The starting design is an 85-residue helical minibinder directed at a bacterial DNA (cytosine-5-)-methyltransferase.

Target sequence: MSKPRLLDLFCGAGGAARGYQEAGFYVVGVDNKPQPRYAGDEFILGDAMTFPLDGFEAIHASPPCQAYSEQTPLAYRANHPQLIETVSTMLRCAGKPYVIENVAGARGHLRSPFMLCGTMFGLNLWRHRYFETGGFWVLAPGCQHDERPVVFHPGSNARAGRRGPVSITGTTRRRTGRFEWSVQECRDASELQWMTRKELDEAIPPAYTRYIGAQLLRYLEATP

Starting design: MLRGSPEGRRLDRSLRRLRRDFRNWDSFSYAEQQDILERAADLVDDALDIAEADPSQRKPFEYFEASVDDRDPIFALEYANRLRF

A model of the two together, with the target as the first chain:
Amino acid sequence: MSKPRLLDLFCGAGGAARGYQEAGFYVVGVDNKPQPRYAGDEFILGDAMTFPLDGFEAIHASPPCQAYSEQTPLAYRANHPQLIETVSTMLRCAGKPYVIENVAGARGHLRSPFMLCGTMFGLNLWRHRYFETGGFWVLAPGCQHDERPVVFHPGSNARAGRRGPVSITGTTRRRTGRFEWSVQECRDASELQWMTRKELDEAIPPAYTRYIGAQLLRYLEATP
Amino acid sequence: MLRGSPEGRRLDRSLRRLRRDFRNWDSFSYAEQQDILERAADLVDDALDIAEADPSQRKPFEYFEASVDDRDPIFALEYANRLRF
Repeated sequence: MSKPRLLDLFCGAGGAARGYQEAGFYVVGVDNKPQPRYAGDEFILGDAMTFPLDGFEAIHASPPCQAYSEQTPLAYRANHPQLIETVSTMLRCAGKPYVIENVAGARGHLRSPFMLCGTMFGLNLWRHRYFETGGFWVLAPGCQHDERPVVFHPGSNARAGRRGPVSITGTTRRRTGRFEWSVQECRDASELQWMTRKELDEAIPPAYTRYIGAQLLRYLEATP
Repeated sequence: MLRGSPEGRRLDRSLRRLRRDFRNWDSFSYAEQQDILERAADLVDDALDIAEADPSQRKPFEYFEASVDDRDPIFALEYANRLRF
């Protein structure tokens, strides 16, 4: 039997795509920028906002929360809905099961979102992402980062005990601008070995979409 | 540095302002939200030695730092509420 086809809009380098592939989907990614390291089955350079949705059993979208950047005139930004909400409306109208993903800071634009964290999947990773689903249910596991011990290494205040979950984004980098975690540490923690630091910053671990994808596939099998 | 010192009190005032901003996160523009996260990152850098000297602060500080790195205002607020300088 052929794999169900999943459309991966705003796909980046394919962290989400890898997880859906592991769950059993054939994944087609769409992004308006070239993605030479895309992990999915096919990549199409195109506009995620206008790409045809026909021919896919399910749709995933990860629209950027800053799509209305400083380059956009202020009057234009003030008169447009947030991109996330526009994508949600588009996908609901398509009548297919769908997933929309974004950061916690943008969660207010998602409908009834649930959160996933790397520690739910045994990863040494602090990466919280929020998900809206439509047409099917996902049961989120509980986070485990509050139950993990903090381990100090003896002998150095500067280097002691920083053994907690890896955080990929450099927002809290020290005043010198140095990242606390190396690119390779970020790759290892997230299972995204093919990605550059910039790609990692925008990506979610395959574990998240493997989990969502397993439940989505069961839904599709139950509703032929 | 000890809790209650002049530097500790300065950091505590900065932390109180951050808590307020994280509580009101949805009322800020995207640019303002990035400024809040940047101030939180500066607080982490400024408070590192104080937080490492007090065992009761290690876990909340580490998770506050991780939340700010992840641009997560919900957990940043939760762990900011557990910090004391």

All structures and binding outcomes here are computed predictions, not experimental measurements.

The binder sits mainly on helices 3 and 4 and the loop between them. Its Y63, A66, D70 and F75 surround target W126, while D70 forms a salt bridge with target R129 and D72 hydrogen-bonds to target H128. From helix 1, W25 reaches target G105. Each mutant is compared with its parent sequence, the best design up to that point. Substitutions are always in the binder, and target residues are labelled as such.

## Mutant 1: A66->V and Y79->F

A66 rests against target W126, and Y79 hydrogen-bonds to target D146. In this mutant, predicted recognition of the target is poorer, and the parent sequence stays. No reliable pose emerges. Phenylalanine lacks the hydrogen-bonding hydroxyl, and beta-branched valine is less suited to a helix, so either could be responsible.

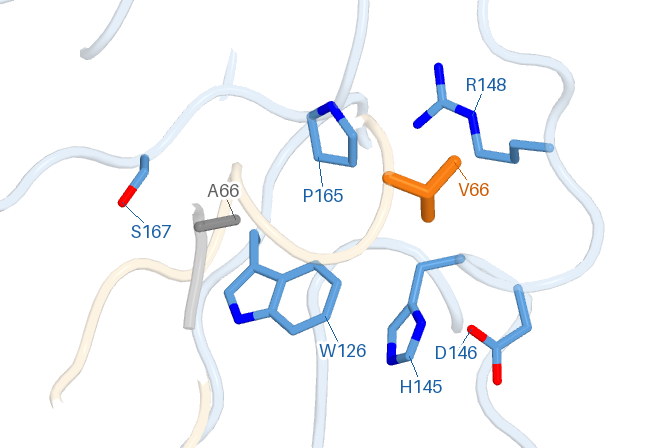
A66->V on the parent's pose near target W126 and P165, with the old side chain gray, the new one orange and target residues blue. Dashes in these pictures mark polar contacts in a single prediction; the description keeps to bonds found in a majority of the models.

## Mutant 2: D70->A and D72->L

D70 pairs with target R129 and bonds to the backbone of target H128, a residue that loop D72 also hydrogen-bonds. The substitutions are predicted to hurt binding and are dropped. The binder's placement becomes uncertain, probably because neither new side chain can make these polar contacts.

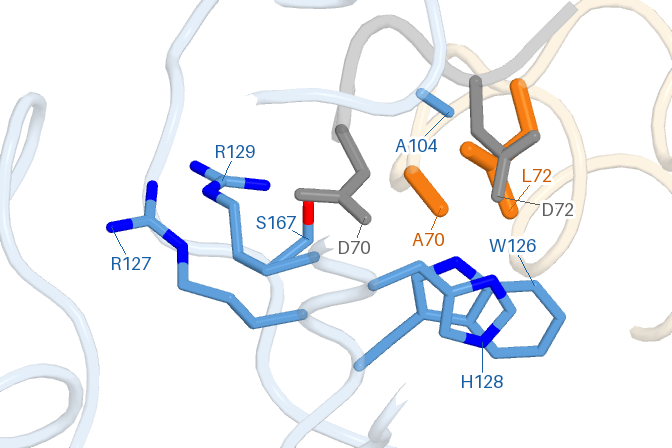
D70->A and D72->L on the parent's pose, beside target W126, H128 and R129.

## Mutant 3: I74->P and F75->D

In helix 4, I74 touches target R107 and Y130, and F75 lies among target M115, W126, H128 and H145. Judged against the parent sequence, the modelled hold is far looser, and neither is kept. There is no dependable pose. Proline may distort the helix, and aspartate would bring charge into a largely aromatic pocket.

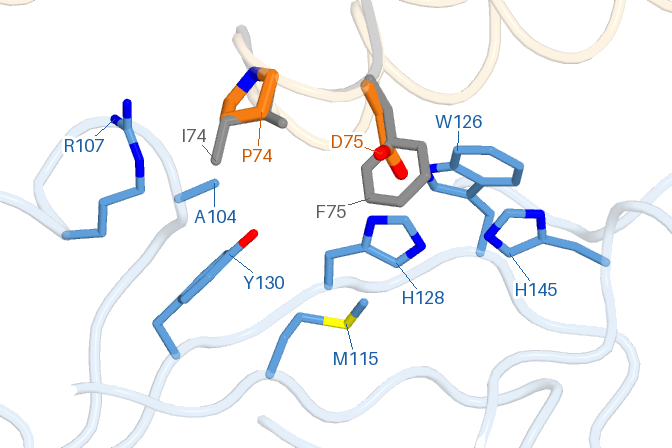
I74->P and F75->D on the parent's pose, among target R107, M115, H128 and Y130.

## Mutant 4: S67->R and R71->I

S67 in helix 3 only grazes target W126, and loop residue R71 brushes target A104, G105 and T171. The pair is predicted to be strongly affinity-reducing and is discarded. No clear binding mode remains, and such light original contacts do not explain the loss.

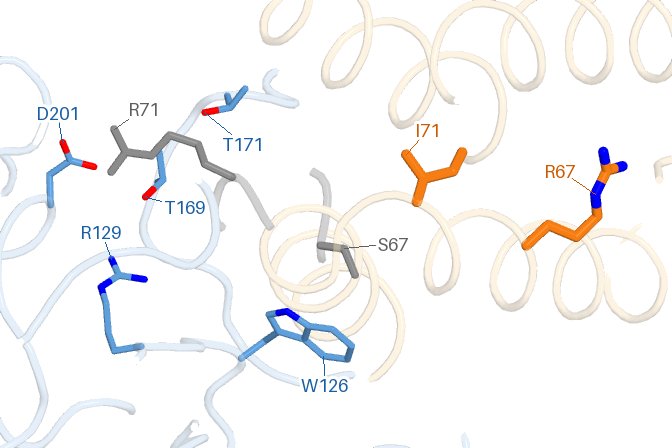
S67->R and R71->I on the parent's pose, near target W126, R129 and T171.

## Mutant 5: R58->F and A66->M

Along helix 3, R58 hydrogen-bonds to the backbone of target G161, and A66 meets target W126. Computed recognition is far poorer than in the parent sequence, which stands. The complex is poorly defined. Phenylalanine cannot replace the arginine's bond, and methionine may fit badly beside the tryptophan.

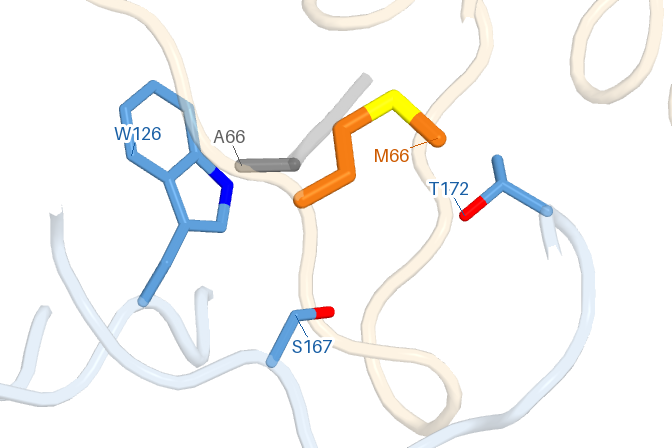
A66->M on the parent's pose, beside target W126, S167 and T172.

## Mutant 6: Y30->E and E65->S

Y30 in helix 2 leans on target Q66, while E65 in helix 3 pairs with target R162 but lies near the like-charged target E180. Predicted affinity is roughly maintained, and the parent sequence is retained. E30 contacts target Q66 and Y68, and S65 skims target R174. Packing is lost between W25 and target G105, and between P73 and target A104. Relief of the repulsion may offset the lost contacts.

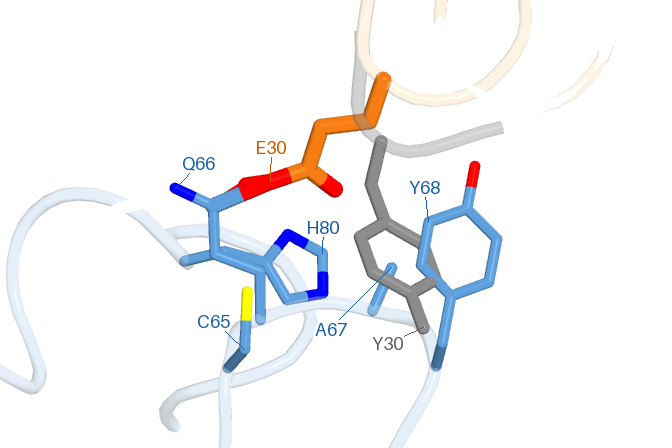
Y30->E beside target Q66 and Y68.

## Mutant 7: D69->N and R71->G

D69 in helix 3 touches target S167 and hydrogen-bonds to target T169 and T172, while R71 makes only glancing contacts. Predicted recognition is better, and this mutant becomes the parent sequence. N69 hydrogen-bonds to target S167 and T172 and lies against both, as well as target T169. G71 stays marginal. The amide may suit these hydroxyls, or glycine may ease the binder's turn.

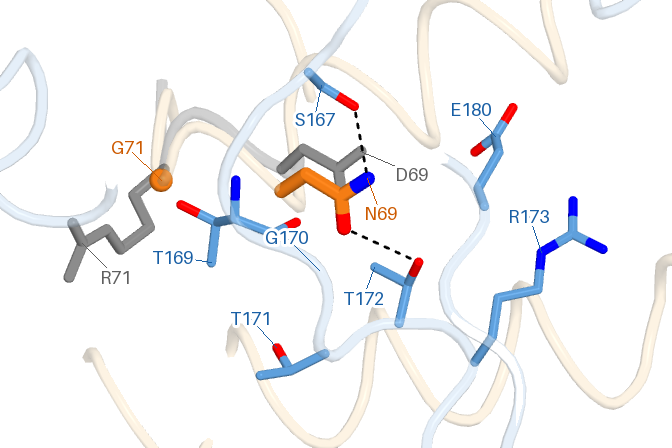
D69->N and R71->G near target S167, T169 and T172.

## Mutant 8: E65->W and I74->Q

E65 now hydrogen-bonds to target T172 and forms a salt bridge with target R173, and I74 touches target R107. The substitutions hurt modelled binding and are not kept. W65 lies against target T172 and E180, Q74 bonds to target Y130, and D72 gains packing with target H128. These gains may not repay the loss of salt bridges from E65 and from D46 to target R175.

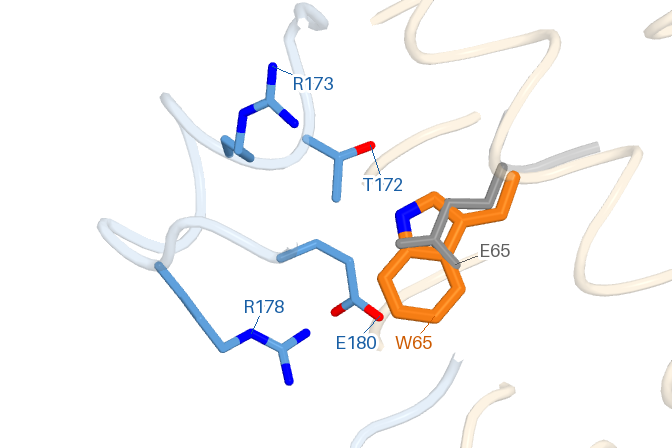
E65->W among target T172, R173 and E180.

## Mutant 9: L48->S and F75->D

L48 in helix 2 contacts target R173, and F75 contacts target W126, H128 and H145. The predicted hold is far looser, so the parent sequence stays. The binder has no trustworthy placement. Both mutants carrying D75 fare very badly, which suggests that the ring matters, although neither isolates it.

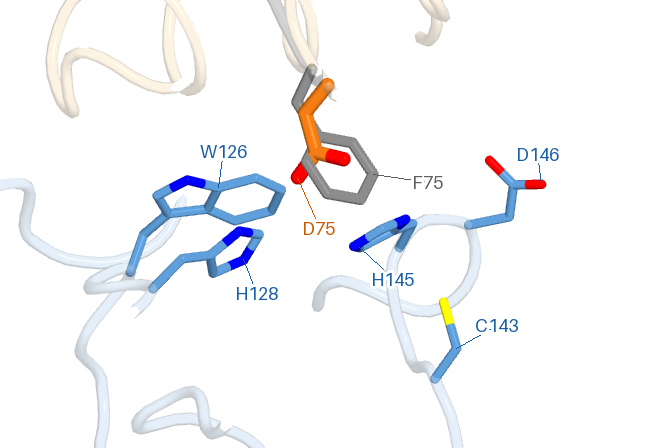
F75->D beside target W126, H128 and H145.

## Mutant 10: E62->D and A66->L

In helix 3, E62 rests on target R163 and A66 on target W126. The pair is computed to be affinity-enhancing and is carried forward. The pose shifts, with D62 meeting target F152 and L66 spanning target W126, F152 and P165. F75 loses target W126 and D46 loses its salt bridge, but E78 escapes the like charge of target D146. Leucine plausibly fills a hydrophobic patch too broad for alanine.

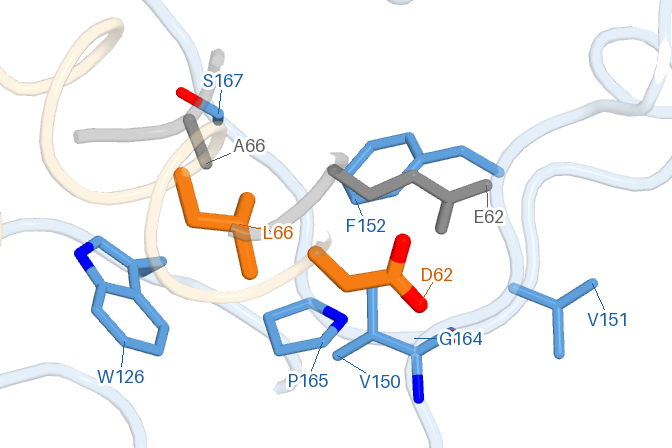
E62->D and A66->L against target W126, F152 and P165.

## Mutant 11: L48->Y and N69->Y

In the shifted pose, L48 touches target R178 and N69 touches target G170. Predicted recognition is far poorer than in the parent sequence, and both are dropped. No pose can be trusted, but tyrosine may be too bulky where position 69 approaches the target backbone.

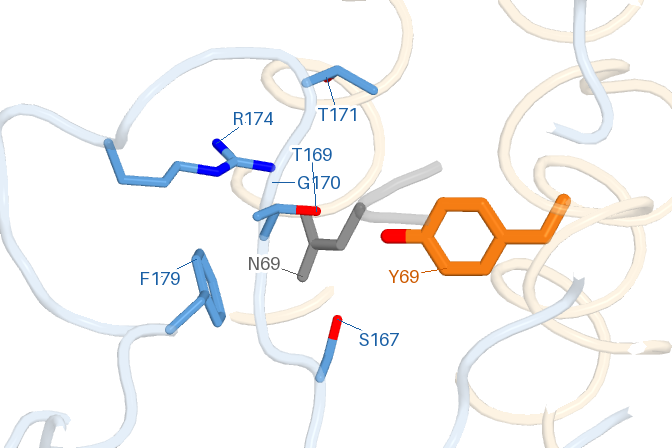
N69->Y on the parent's pose, near target T169, G170 and T171.

## Mutant 12: W25->N and L66->M

W25 covers target G105 and hydrogen-bonds to its backbone, and L66 occupies the patch around target W126. Expected affinity decreases sharply, leaving the parent sequence in place. The binding geometry is unresolved. Asparagine lacks the broad indole surface, and flexible methionine may fill the patch less well than leucine.

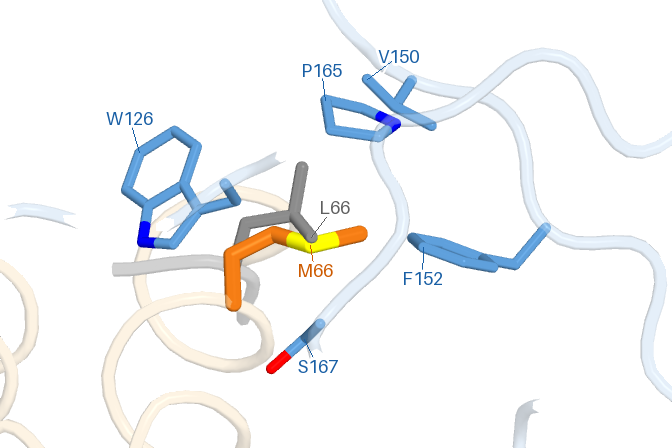
L66->M among target W126, F152 and P165.

## Mutant 13: A41->D and D72->T

A41 in helix 2 sits against target T172, while D72 touches target A104 and bonds to target H128. Modelled recognition is far poorer, and the mutant is set aside. It has no well-defined pose. Aspartate may crowd the alanine's site, and threonine may miss the bond to the histidine.

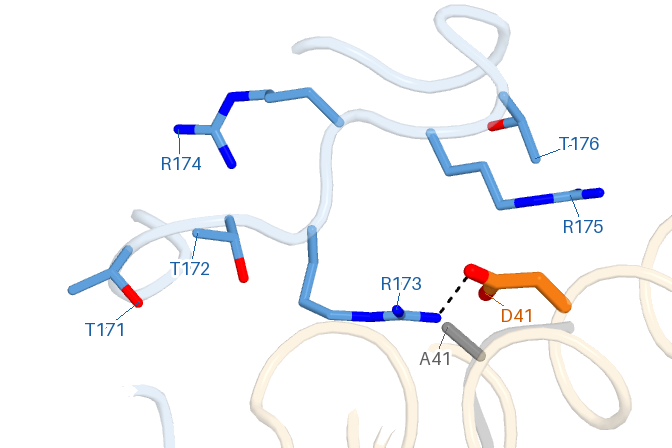
A41->D near target T171, T172 and R173.

## Mutant 14: L66->F and N69->D

L66 contacts target W126, F152 and P165, and N69 contacts target G170. Together the substitutions are predicted to hurt binding severely, and the parent sequence stands. Without a reliable pose their effects are hard to separate, though a rigid ring may not fit where leucine does.

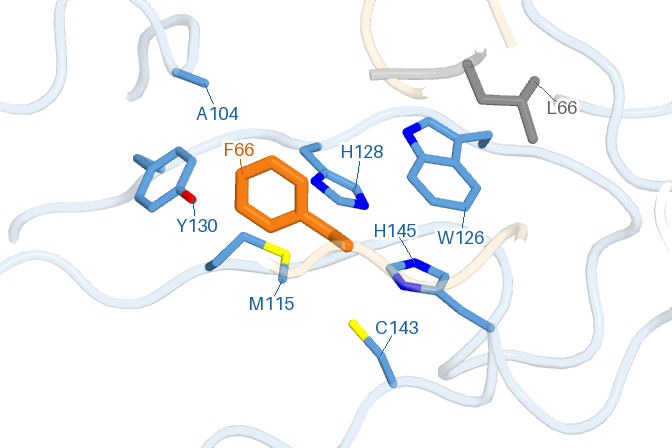
L66->F on the parent's pose, with target W126, H128 and H145.

## Mutant 15: W25->T and K59->N

W25 engages target G105, whereas K59 in helix 3 now has no consistent partner. Against the parent sequence, the computed hold is far looser, and neither is kept. The binder's position is again uncertain. Loss of the tryptophan is the likelier cause, in line with the W25->N mutant.

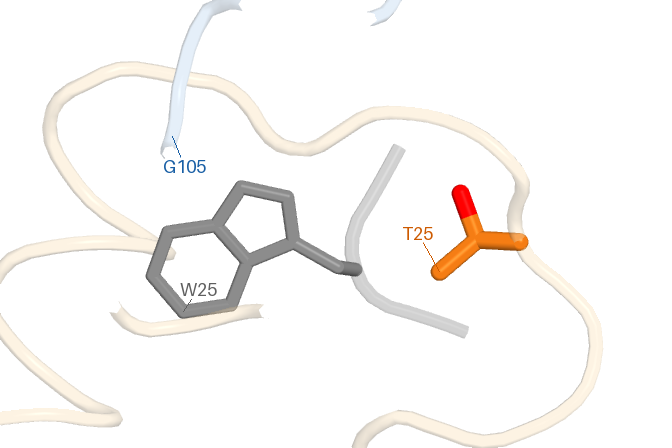
W25->T on the parent's pose, beside target G105.

## Mutant 16: R19->M and F75->Y

R19 in helix 1 makes no lasting target contact, and F75 lies against target M115 and H128. The pair is predicted to be affinity-enhancing and enters the parent sequence. Y75 keeps both contacts and adds target H145, while M19 finds no partner. The extended ring therefore probably explains the gain, though an indirect effect of M19 is possible.

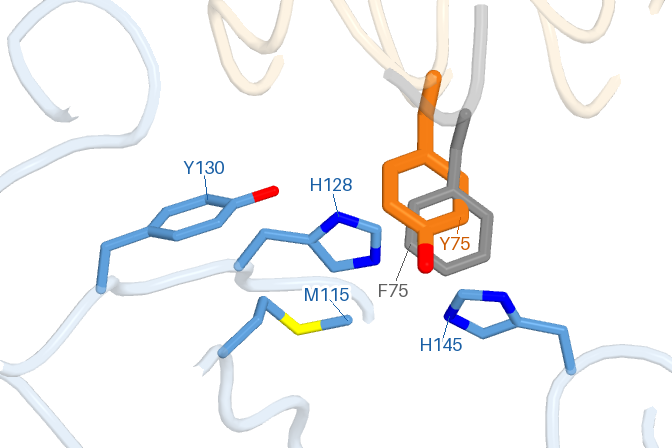
F75->Y among target M115, H128, Y130 and H145.

## Mutant 17: N69->D and I74->L

N69 touches target G170 and hydrogen-bonds to target T169, T171 and T172, while I74 rests on target R107 and Y130. Predicted recognition is improved over the parent sequence, and both are adopted. D69 retains only the contact with target G170 and its backbone bond to target T169. L74 merely brushes its neighbours, and A41 and V44 lose their packing around target T172. These thinner contacts do not explain the gain. Since D69 is tolerated here, F66 is the likelier problem in mutant 14.

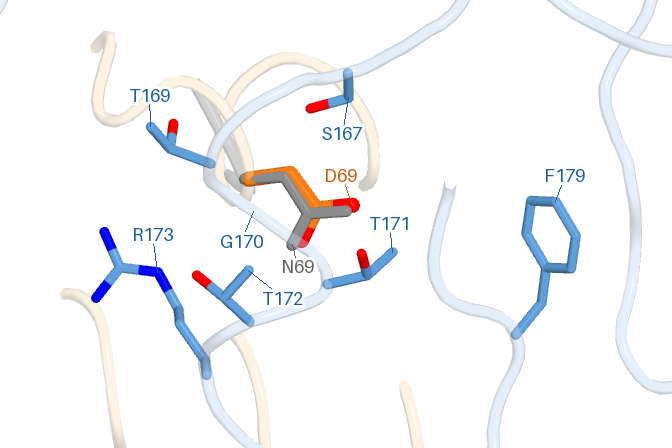
N69->D beside target T169, G170, T171 and T172.

## Mutant 18: L48->Y and A51->I

In helix 2, L48 now only skims target P154 and R178, and A51 has no regular contact. Predicted affinity decreases, and the parent sequence is retained. Y48 presses on target R178 and I51 gains no partner, while D72 loses a hydrogen bond to target Y130. The added bulk may nudge the binder out of its preferred seat.

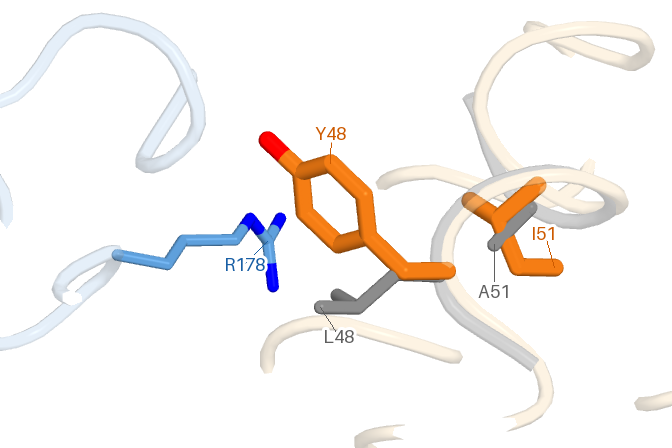
L48->Y and A51->I near target R178, with the parent laid onto the mutant's pose.

## The resulting design and what the target favors

The best design overall is mutant 17, predicted to bind far better than the start and with a confidently modelled interface. It carries R19->M, E62->D, A66->L, R71->G, I74->L and F75->Y, with position 69 back at aspartate.

Final design: MLRGSPEGRRLDRSLRRLMRDFRNWDSFSYAEQQDILERAADLVDDALDIAEADPSQRKPFDYFELSVDDGDPLYALEYANRLRF

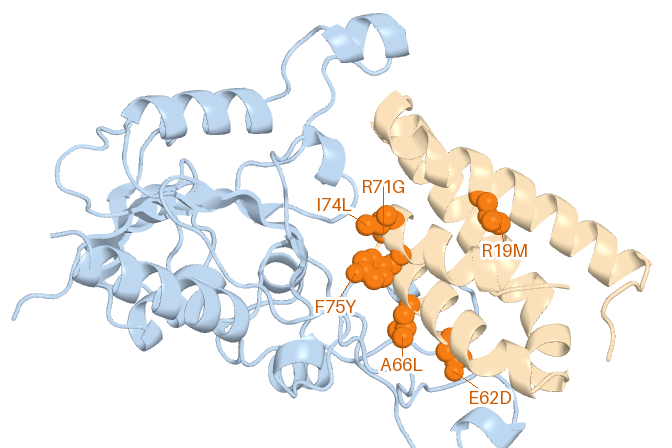
The whole final complex, with the target pale blue, the binder pale orange and side chains that differ from the start as orange spheres.

The predictions favor hydrophobic packing around target W126, supplied by Y63, Y79 and a leucine at 66 that also reaches target P165. They favor an aromatic ring at 75, preferably tyrosine, against target M115, H128 and H145, and tryptophan at 25 over target G105.

The favored polar contacts are mostly acidic. D70 pairs with target R129, D72 bonds to target H128 and Y130, and D62 bonds to target H153, while D42 and D45 meet target R175 and R178. Position 69 suits a compact aspartate or asparagine beside target T169 and G170.

Because substitutions come in pairs, individual penalties remain inferences. With that caution, the predictions argue against replacing W25, D70 or D72, and against aspartate at 75, proline at 74, tyrosine at 48 or 69, and valine, methionine or phenylalanine at 66, where shape appears to matter as much as hydrophobicity.